User: The target is A-type ATP synthase subunit F from Candidatus Bathyarchaeota.

Target sequence: MGKIAIIAEEDLAGFFRVAGLRNAYGVKNAKEAEELLWKLIDRADISVIAITEGLAKDMMDAVREASQRLTPTVITIPGREGPLPEMAAPIMELVKRTVGMEIKL

Starting antibody Fv: VH: EVQLVQSGAEVKKPGSSVKVSCKASGGTFSDRVISWVRQAPGQGLEWMGGIDPSDGTTNYAQKFQGRVTITADESTSTAYMELSSLRSEDTAVYYCARGRYKFFPSGFDSWGQGTLVTVSS VL: NFMLTQPHSVSESPGKTVTISCTRSSGDIRIFLVYWYQQRPGSAPTTVIYRDNKRPSGVPDRFSGSIDSSSNSASLTISGLKTEDEADYYCQSSDSELDVGVFGGGTKLTVL

A model of the two together, with the target as the first chain:
């Protein structure tokens, strides 16, 4: 069972950490998200890298290149408006279905 | 592997301009940023600016804004750096370097051999 | 803007291990990629570490890179030190502003 890493806007990353996602990283913009993507891609303990849609839209070349690898799986997740606690459970179910495995929190 | 070959050494007078070339071979020219880095005698490395050859977008360090012009010619796979209003403190070795990604002004995987520019009266 | 601070010089005996630090003044080093360059006298720089801890082909495995988030710093470690390792070493990183490519001030390694 591998871990999930989440790359998200700073405030949203805080909510993911409170929800138990220890590898939630807050960034200011897509440039930071892309640098962090390349840091995380080589970690053997990470099976999934999830990036919020607001960041991913501005880094599609990097996401496409990273997705050519078998592992980790790079996915995009919703990360915008609405009460943030209500999004945590749907996001975890989306991740589980996308990778076909239980993700350790 | 991309190789970067620069134009030869230059001796310039104060107030003039210099244009250094950097020809890339062995890879796709336009898919990476080309940066220019200088090193004064006995000093460290100093990033001057860079260009995305695919669309001509440039980025310049504040110190050089207004004096440096970086261009690229896709048809010859060559980038250029022109520095104007030269002073004696512009005496340095000028390097071109190739990055991995377009919006990172850092992270070089290839370096040119360097071009010595001497500014003296 | 941010700065990368390196010691001016380090020295160590052949066969020993040396560590060169690179401390980032602002912004979280865990986010930003760190690169290390070696420059022997009279030569162009060459890349010895990319993406924090990766070695390009041809770089000996006695060169390693690491990140220490508690001190907001990166380190280049050279074990089994050889006289050919005597050179200047520069770290490099960036931030969220595209107009900033930043080198550390450089470290002269002397192998005694």
């Amino acid at each position: 069972m591998g871990k999930i890493a989440i790359i998200a806007e700073e405030d949203l990353a805080g909510f993911f950490r409170v929800a138990g996602l220890r590898n939630a990283y807050g960034v200011k913009n897509a440039k930071e998200a892309e640098e962090l993507l390349w840091k995380l891609i080589d970690r053997a303990d990470i099976s999934v890298i999830a990036i919020t849609e607001g960041l991913a839209k501005d880094m599609m070349d990097a996401v496409r290149e990273a997705s050519q690898r078998l592992t980790p799986t790079v996915i995009t997740i919703p990360g915008r408006e609405g009460p943030l606690p209500e999004m945590a459970a749907p996001i975890m179910e989306l991740v589980k279905r996308t990778v076909g495995m239980e993700i350790k929190l | 592997e991309v190789q970067l070959v620069q134009s030869g050494a230059e001796v310039k007078k104060p107030g003039s301009s210099v244009k250094v070339s950097c020809k890339a071979s062995g890879g796709t020219f336009s898919d990476r940023v080309i940066s220019w880095v200088r090193q004064a005698p006995g000093q460290g490395l100093e990033w001057m600016g860079g260009i995305d050859p695919s669309d001509g977008t440039t980025n310049y360090a504040q110190k050089f804004q207004g004096r440096v012009t970086i261009t690229a010619d896709e048809s010859t796979s060559t980038a250029y750096m022109e520095l104007s209003s030269l002073r004696s403190e512009d005496t340095a070795v000028y390097y071109c370097a190739r990055g991995r990604y377009k919006f990172f002004p850092s992270g070089f995987d290839s370096w040119g051999q360097g071009t010595l520019v001497t500014v003296s009266s | 803007n941010f700065m990368l601070t390196q010691p001016h010089s380090v020295s160590e005996s052949p066969g020993k291990t040396v560590t060169i630090s690179c401390t980032r003044s602002s912004g979280d080093i865990r986010i930003f990629l760190v690169y290390w360059y070696q420059q022997r006298p009279g030569s162009a720089p060459t890349t010895v570490i990319y993406r924090d801890n990766k070695r390009p082909s041809g770089v000996p495995d006695r060169f390693s890179g690491s990140i220490d988030s508690s001190s907001n710093s990166a380190s280049l470690t050279i074990s089994g030190l050889k006289t050919e390792d005597e050179a200047d070493y520069y770290c490099q990183s960036s931030d969220s502003e595209l107009d900033v490519g930043v080198f550390g001030g450089g470290t002269k390694l002397t192998v005694l």

Numbering is sequential along each chain, with H: and L: marking the binder's heavy and light chains and target residues left unprefixed. All structures and binding effects here are computed, not measured.

The first step is L:R30G. What happens?

Reply: Predicted affinity falls with L:R30G. In CDR-L1, L:R30 makes a backbone hydrogen bond to K39, while the variant has no reliable binding pose. Glycine could offer the same backbone bond, so that contact does not explain the drop. The starting design remains the reference, the best so far.

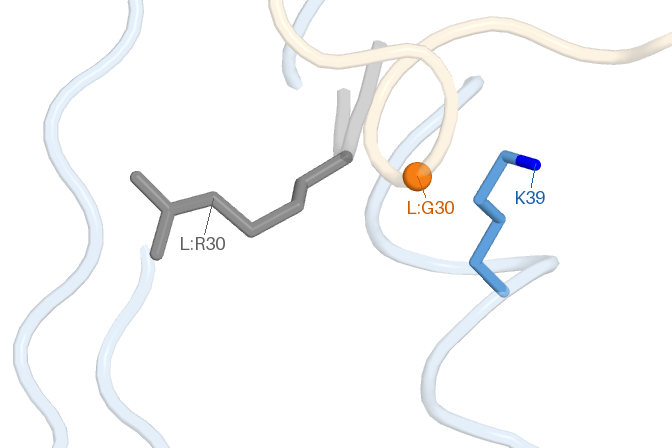
L:R30G beside K39, with the old side chain in gray, the new residue in orange and target residues in blue. These views use one predicted model apiece and draw its polar contacts as dashes; the discussion ignores those that don't recur across predictions.

User: What about L:F32L, in the same loop?

Reply: L:F32L is expected to hurt. The phenylalanine rests against E32 and E35 and has a backbone hydrogen bond to K39; with leucine, the binder's placement is uncertain. A flat ring may cover the glutamates' carbon stems better than a smaller, branched side chain.

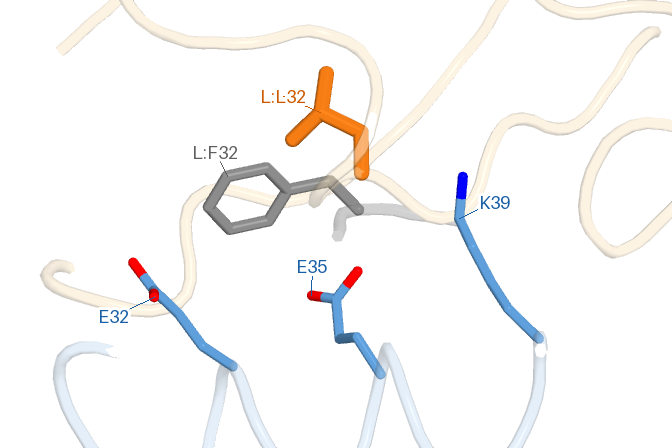
L:F32L overlaid on the reference pose, with E32, E35 and K39.

User: How does H:P105S fare in CDR-H3?

Reply: H:P105S is expected to enhance affinity and becomes the reference. Proline only grazes K31, and serine only grazes E35. Elsewhere, however, L:R51 gains contact with W38, and L:D99 with K31. Releasing proline's backbone constraint may let the binder settle more closely.

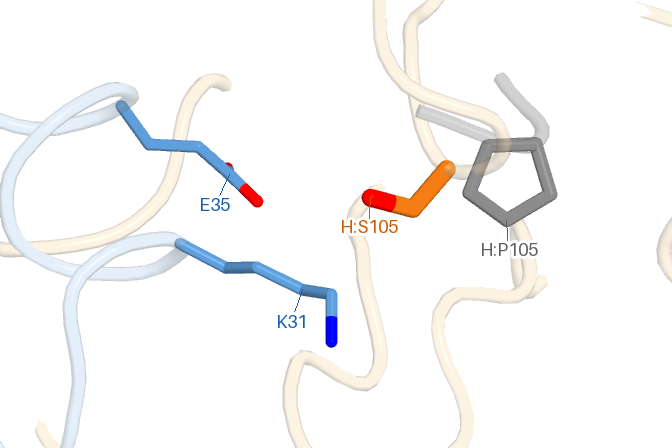
H:P105S with K31 and E35.

User: And L:D52Y in CDR-L2?

Reply: L:D52Y scores far below the reference. The aspartate lies against K39 and forms a salt bridge with it, whereas the tyrosine variant cannot be placed with confidence. Trading a small, complementary charge for a bulky neutral ring is the likely cost.

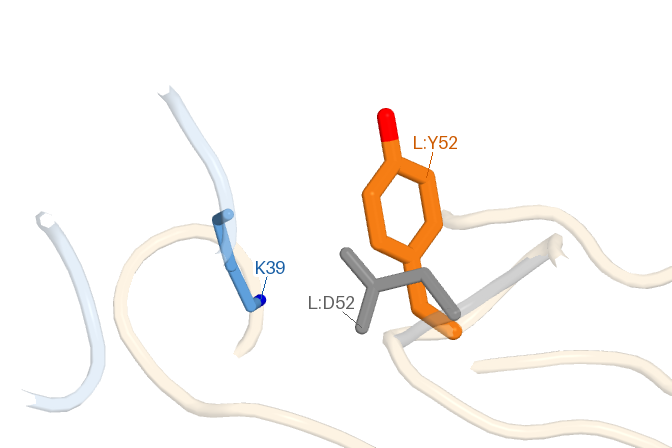
L:D52Y overlaid on the reference pose, beside K39.

User: What does H:Y101S do?

Reply: Predicted affinity rises with H:Y101S, which joins H:P105S in the reference. This CDR-H3 position exchanges tyrosine's packing against W38 for a serine hydrogen bond to E34. H:F103 gains contact with A30 while leaving E35, and L:R51 gains a salt bridge to E65. L:I29 loses its backbone bond to K39, and L:I31 its contact with E32. The smaller residue seems to permit a shift whose gains outweigh those losses.

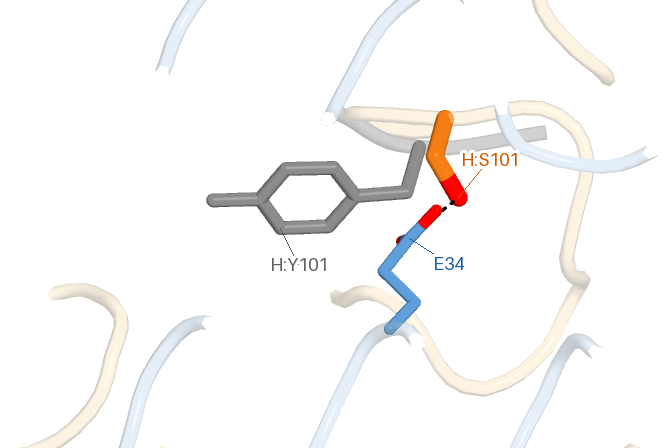
H:Y101S beside E34, with the previous binder overlaid on the new pose.

User: Staying in that loop, what about H:F103D?

Reply: H:F103D is expected to reduce affinity sharply. The phenylalanine sits against A30, K31 and E34, and no dependable pose emerges with aspartate. The change removes a broad nonpolar surface and probably brings a negative charge close to E34.

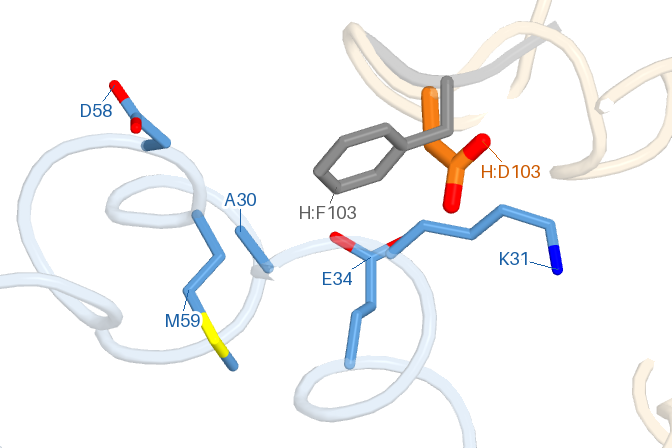
H:F103D overlaid on the reference pose, with A30, K31, E34, D58 and M59.

User: How does L:L33F compare with the reference?

Reply: L:L33F scores far below it. This CDR-L1 leucine nestles among E35, W38 and K39 on a target helix, while the variant's binding position is unresolved. Both residues are hydrophobic, so the larger, rigid ring may simply fit poorly.

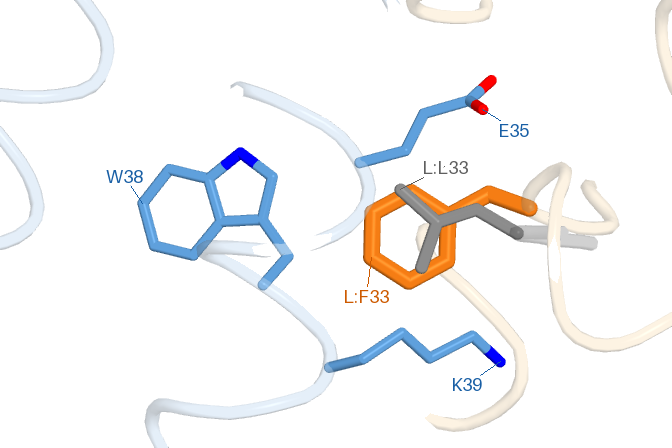
L:L33F overlaid on the reference pose, with E35, W38 and K39.

User: What follows from L:S94K in CDR-L3?

Reply: Predicted affinity falls steeply with L:S94K. Serine hydrogen-bonds to E35, and the lysine variant yields no trustworthy pose. Lysine could in principle pair with glutamate, but it may be too long for a place where serine already reaches.

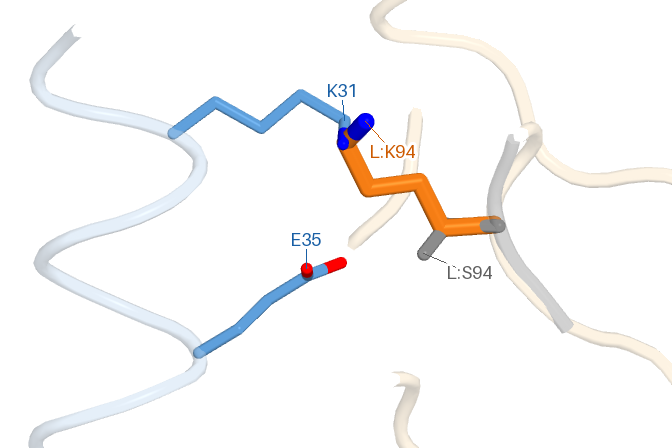
L:S94K overlaid on the reference pose, with K31 and E35.

User: And H:F103H?

Reply: H:F103H is expected to hurt badly. Phenylalanine's packing against A30, K31 and E34 gives way to an uncertain binding arrangement. Histidine is aromatic but smaller and more polar, which suggests that a ring alone is not enough.

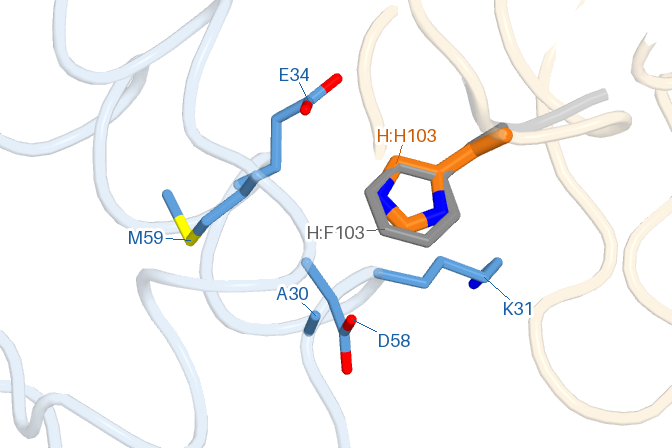
H:F103H overlaid on the reference pose, with A30, K31, E34, D58 and M59.

User: What about H:F103Y?

Reply: H:F103Y also scores far below the reference. Tyrosine retains the ring that meets A30, K31 and E34, yet the variant cannot be positioned reliably. Its hydroxyl may be crowded or costly to bury. Together with aspartate and histidine, it points to a preference for a nonpolar side chain, and H:F103 stays.

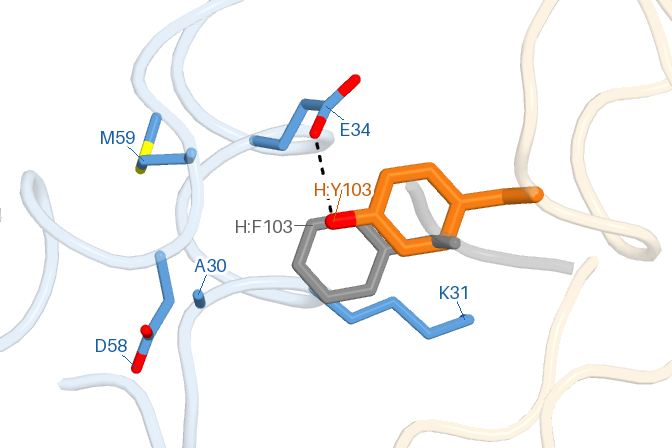
H:F103Y with A30, K31, E34, D58 and M59.

User: How does L:S94H turn out?

Reply: L:S94H is expected to reduce affinity greatly. It removes the hydroxyl that bonds to E35, and no convincing pose shows what histidine does instead. As with lysine, the likely problem is too much bulk.

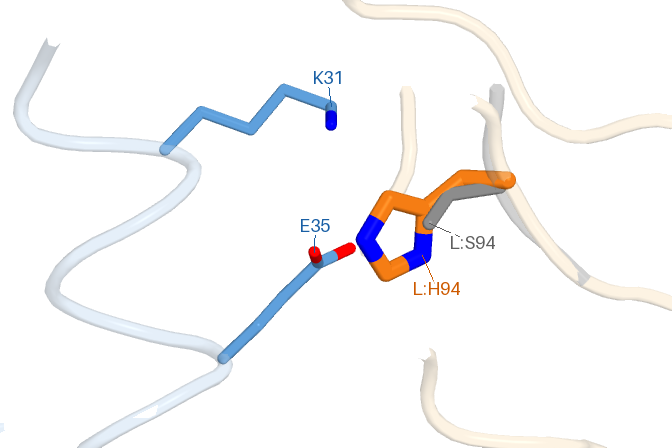
L:S94H overlaid on the reference pose, with K31 and E35.

User: What does L:R30G do on the current reference?

Reply: Here L:R30G is expected to help, and it is carried forward. Arginine and glycine both make the backbone hydrogen bond to K39, so the contacts leave the gain unexplained. The same change scores below the starting design in the first step, suggesting that its effect depends on the background, which now includes H:Y101S/H:P105S.

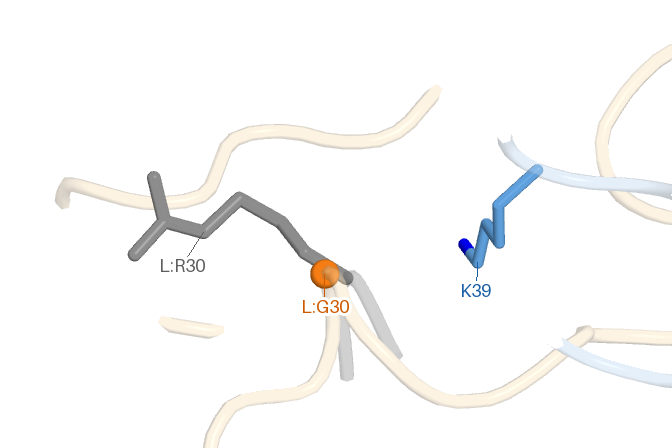
L:R30G beside K39.

User: What is the effect of L:S96W in CDR-L3?

Reply: Predicted affinity falls a long way with L:S96W. Serine merely brushes K28, K31 and E32. Tryptophan presses against E32 and E35, hydrogen-bonds to E35 and makes a backbone bond to K31, while L:L33 gains a backbone bond to E35. However, L:D95 loses its backbone bond to K31, and L:E97 its salt bridge with K28. Accommodating the large ring may cost the loop more than the new contacts repay.

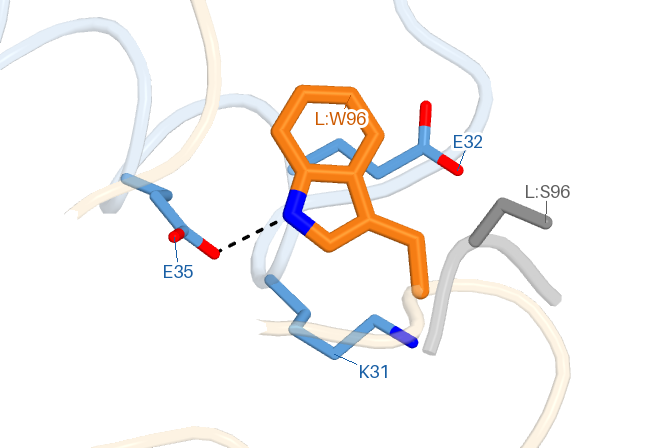
L:S96W with K31, E32 and E35.

User: And L:L33N?

Reply: L:L33N scores below the reference. Asparagine forms hydrogen bonds with E35, involving both side chains and backbones, but gives up leucine's packing against E35, W38 and K39. Those bonds apparently do not make up for the lost nonpolar contact. Taken with the phenylalanine result, this suggests that both size and hydrophobicity matter.

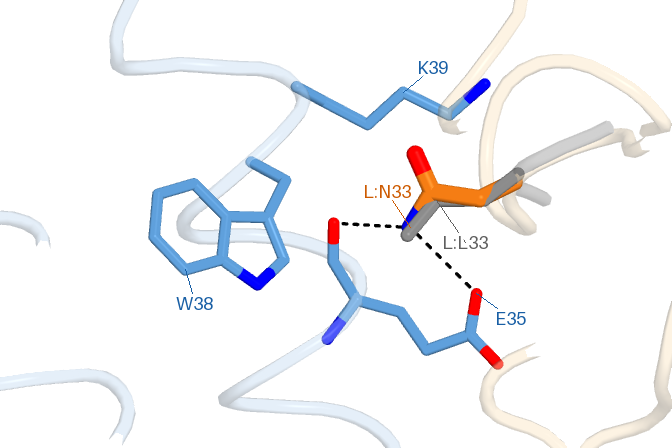
L:L33N with E35, W38 and K39.

User: How does H:S105H fare?

Reply: H:S105H is expected to hurt, so serine stays. Histidine turns serine's glancing contacts with K31 and E35 into close packing, and L:L33 gains a backbone bond to E35, but L:D95 loses its backbone bond to K31. Since serine scores above both proline and histidine, this position may suit a small residue that leaves the backbone free.

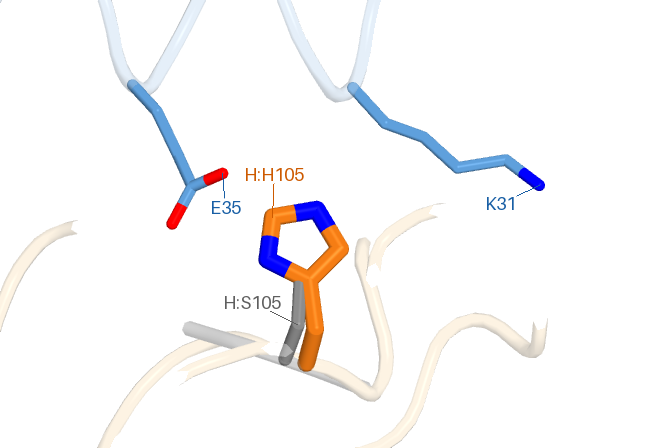
H:S105H with K31 and E35.

User: Which design is best overall?

Reply: The design carrying H:Y101S/H:P105S/L:R30G, which scores far above the start. Its modelled interface is moderately confident.

Final sequence: VH: EVQLVQSGAEVKKPGSSVKVSCKASGGTFSDRVISWVRQAPGQGLEWMGGIDPSDGTTNYAQKFQGRVTITADESTSTAYMELSSLRSEDTAVYYCARGRSKFFSSGFDSWGQGTLVTVSS VL: NFMLTQPHSVSESPGKTVTISCTRSSGDIGIFLVYWYQQRPGSAPTTVIYRDNKRPSGVPDRFSGSIDSSSNSASLTISGLKTEDEADYYCQSSDSELDVGVFGGGTKLTVL

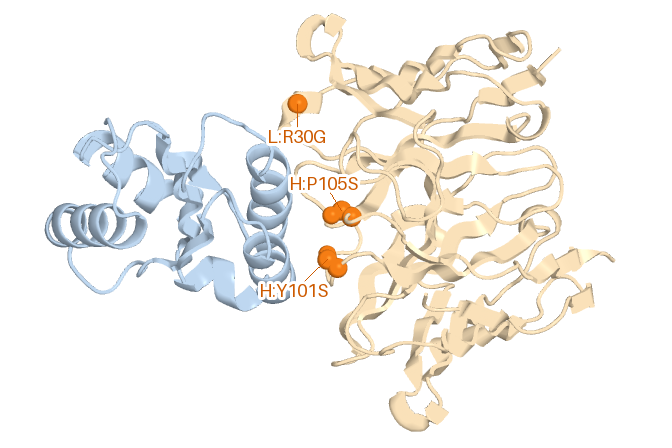
The whole final complex, with the target in pale blue, the binder in pale orange and side chains that differ from the start as orange spheres.

User: What does this target want from a binder?

Reply: The predictions favor closely fitted nonpolar side chains on its charged helical surface: phenylalanine at H:103 against A30, K31 and E34, and leucine at L:33 against E35, W38 and K39. Phenylalanine is also preferred to leucine at L:32.

Around these, the favored design pairs opposite charges: L:D52 with K39, L:K54 with D42, L:R51 with E65, L:E97 with K28 and H:R32 with D61, though only L:D52 is probed directly. Small residues complete the fit, with serine at H:101 and L:94 bonding to E34 and E35 respectively, serine at H:105, and glycine at L:30 once both heavy-chain changes are present.

The predictions argue against added polarity at H:103, a ring or an amide at L:33, tyrosine in place of the acid at L:52, and bulk at L:94, L:96 or H:105. They also disfavor extra local contacts that come at the expense of CDR-L3's existing bonds to K28 and K31.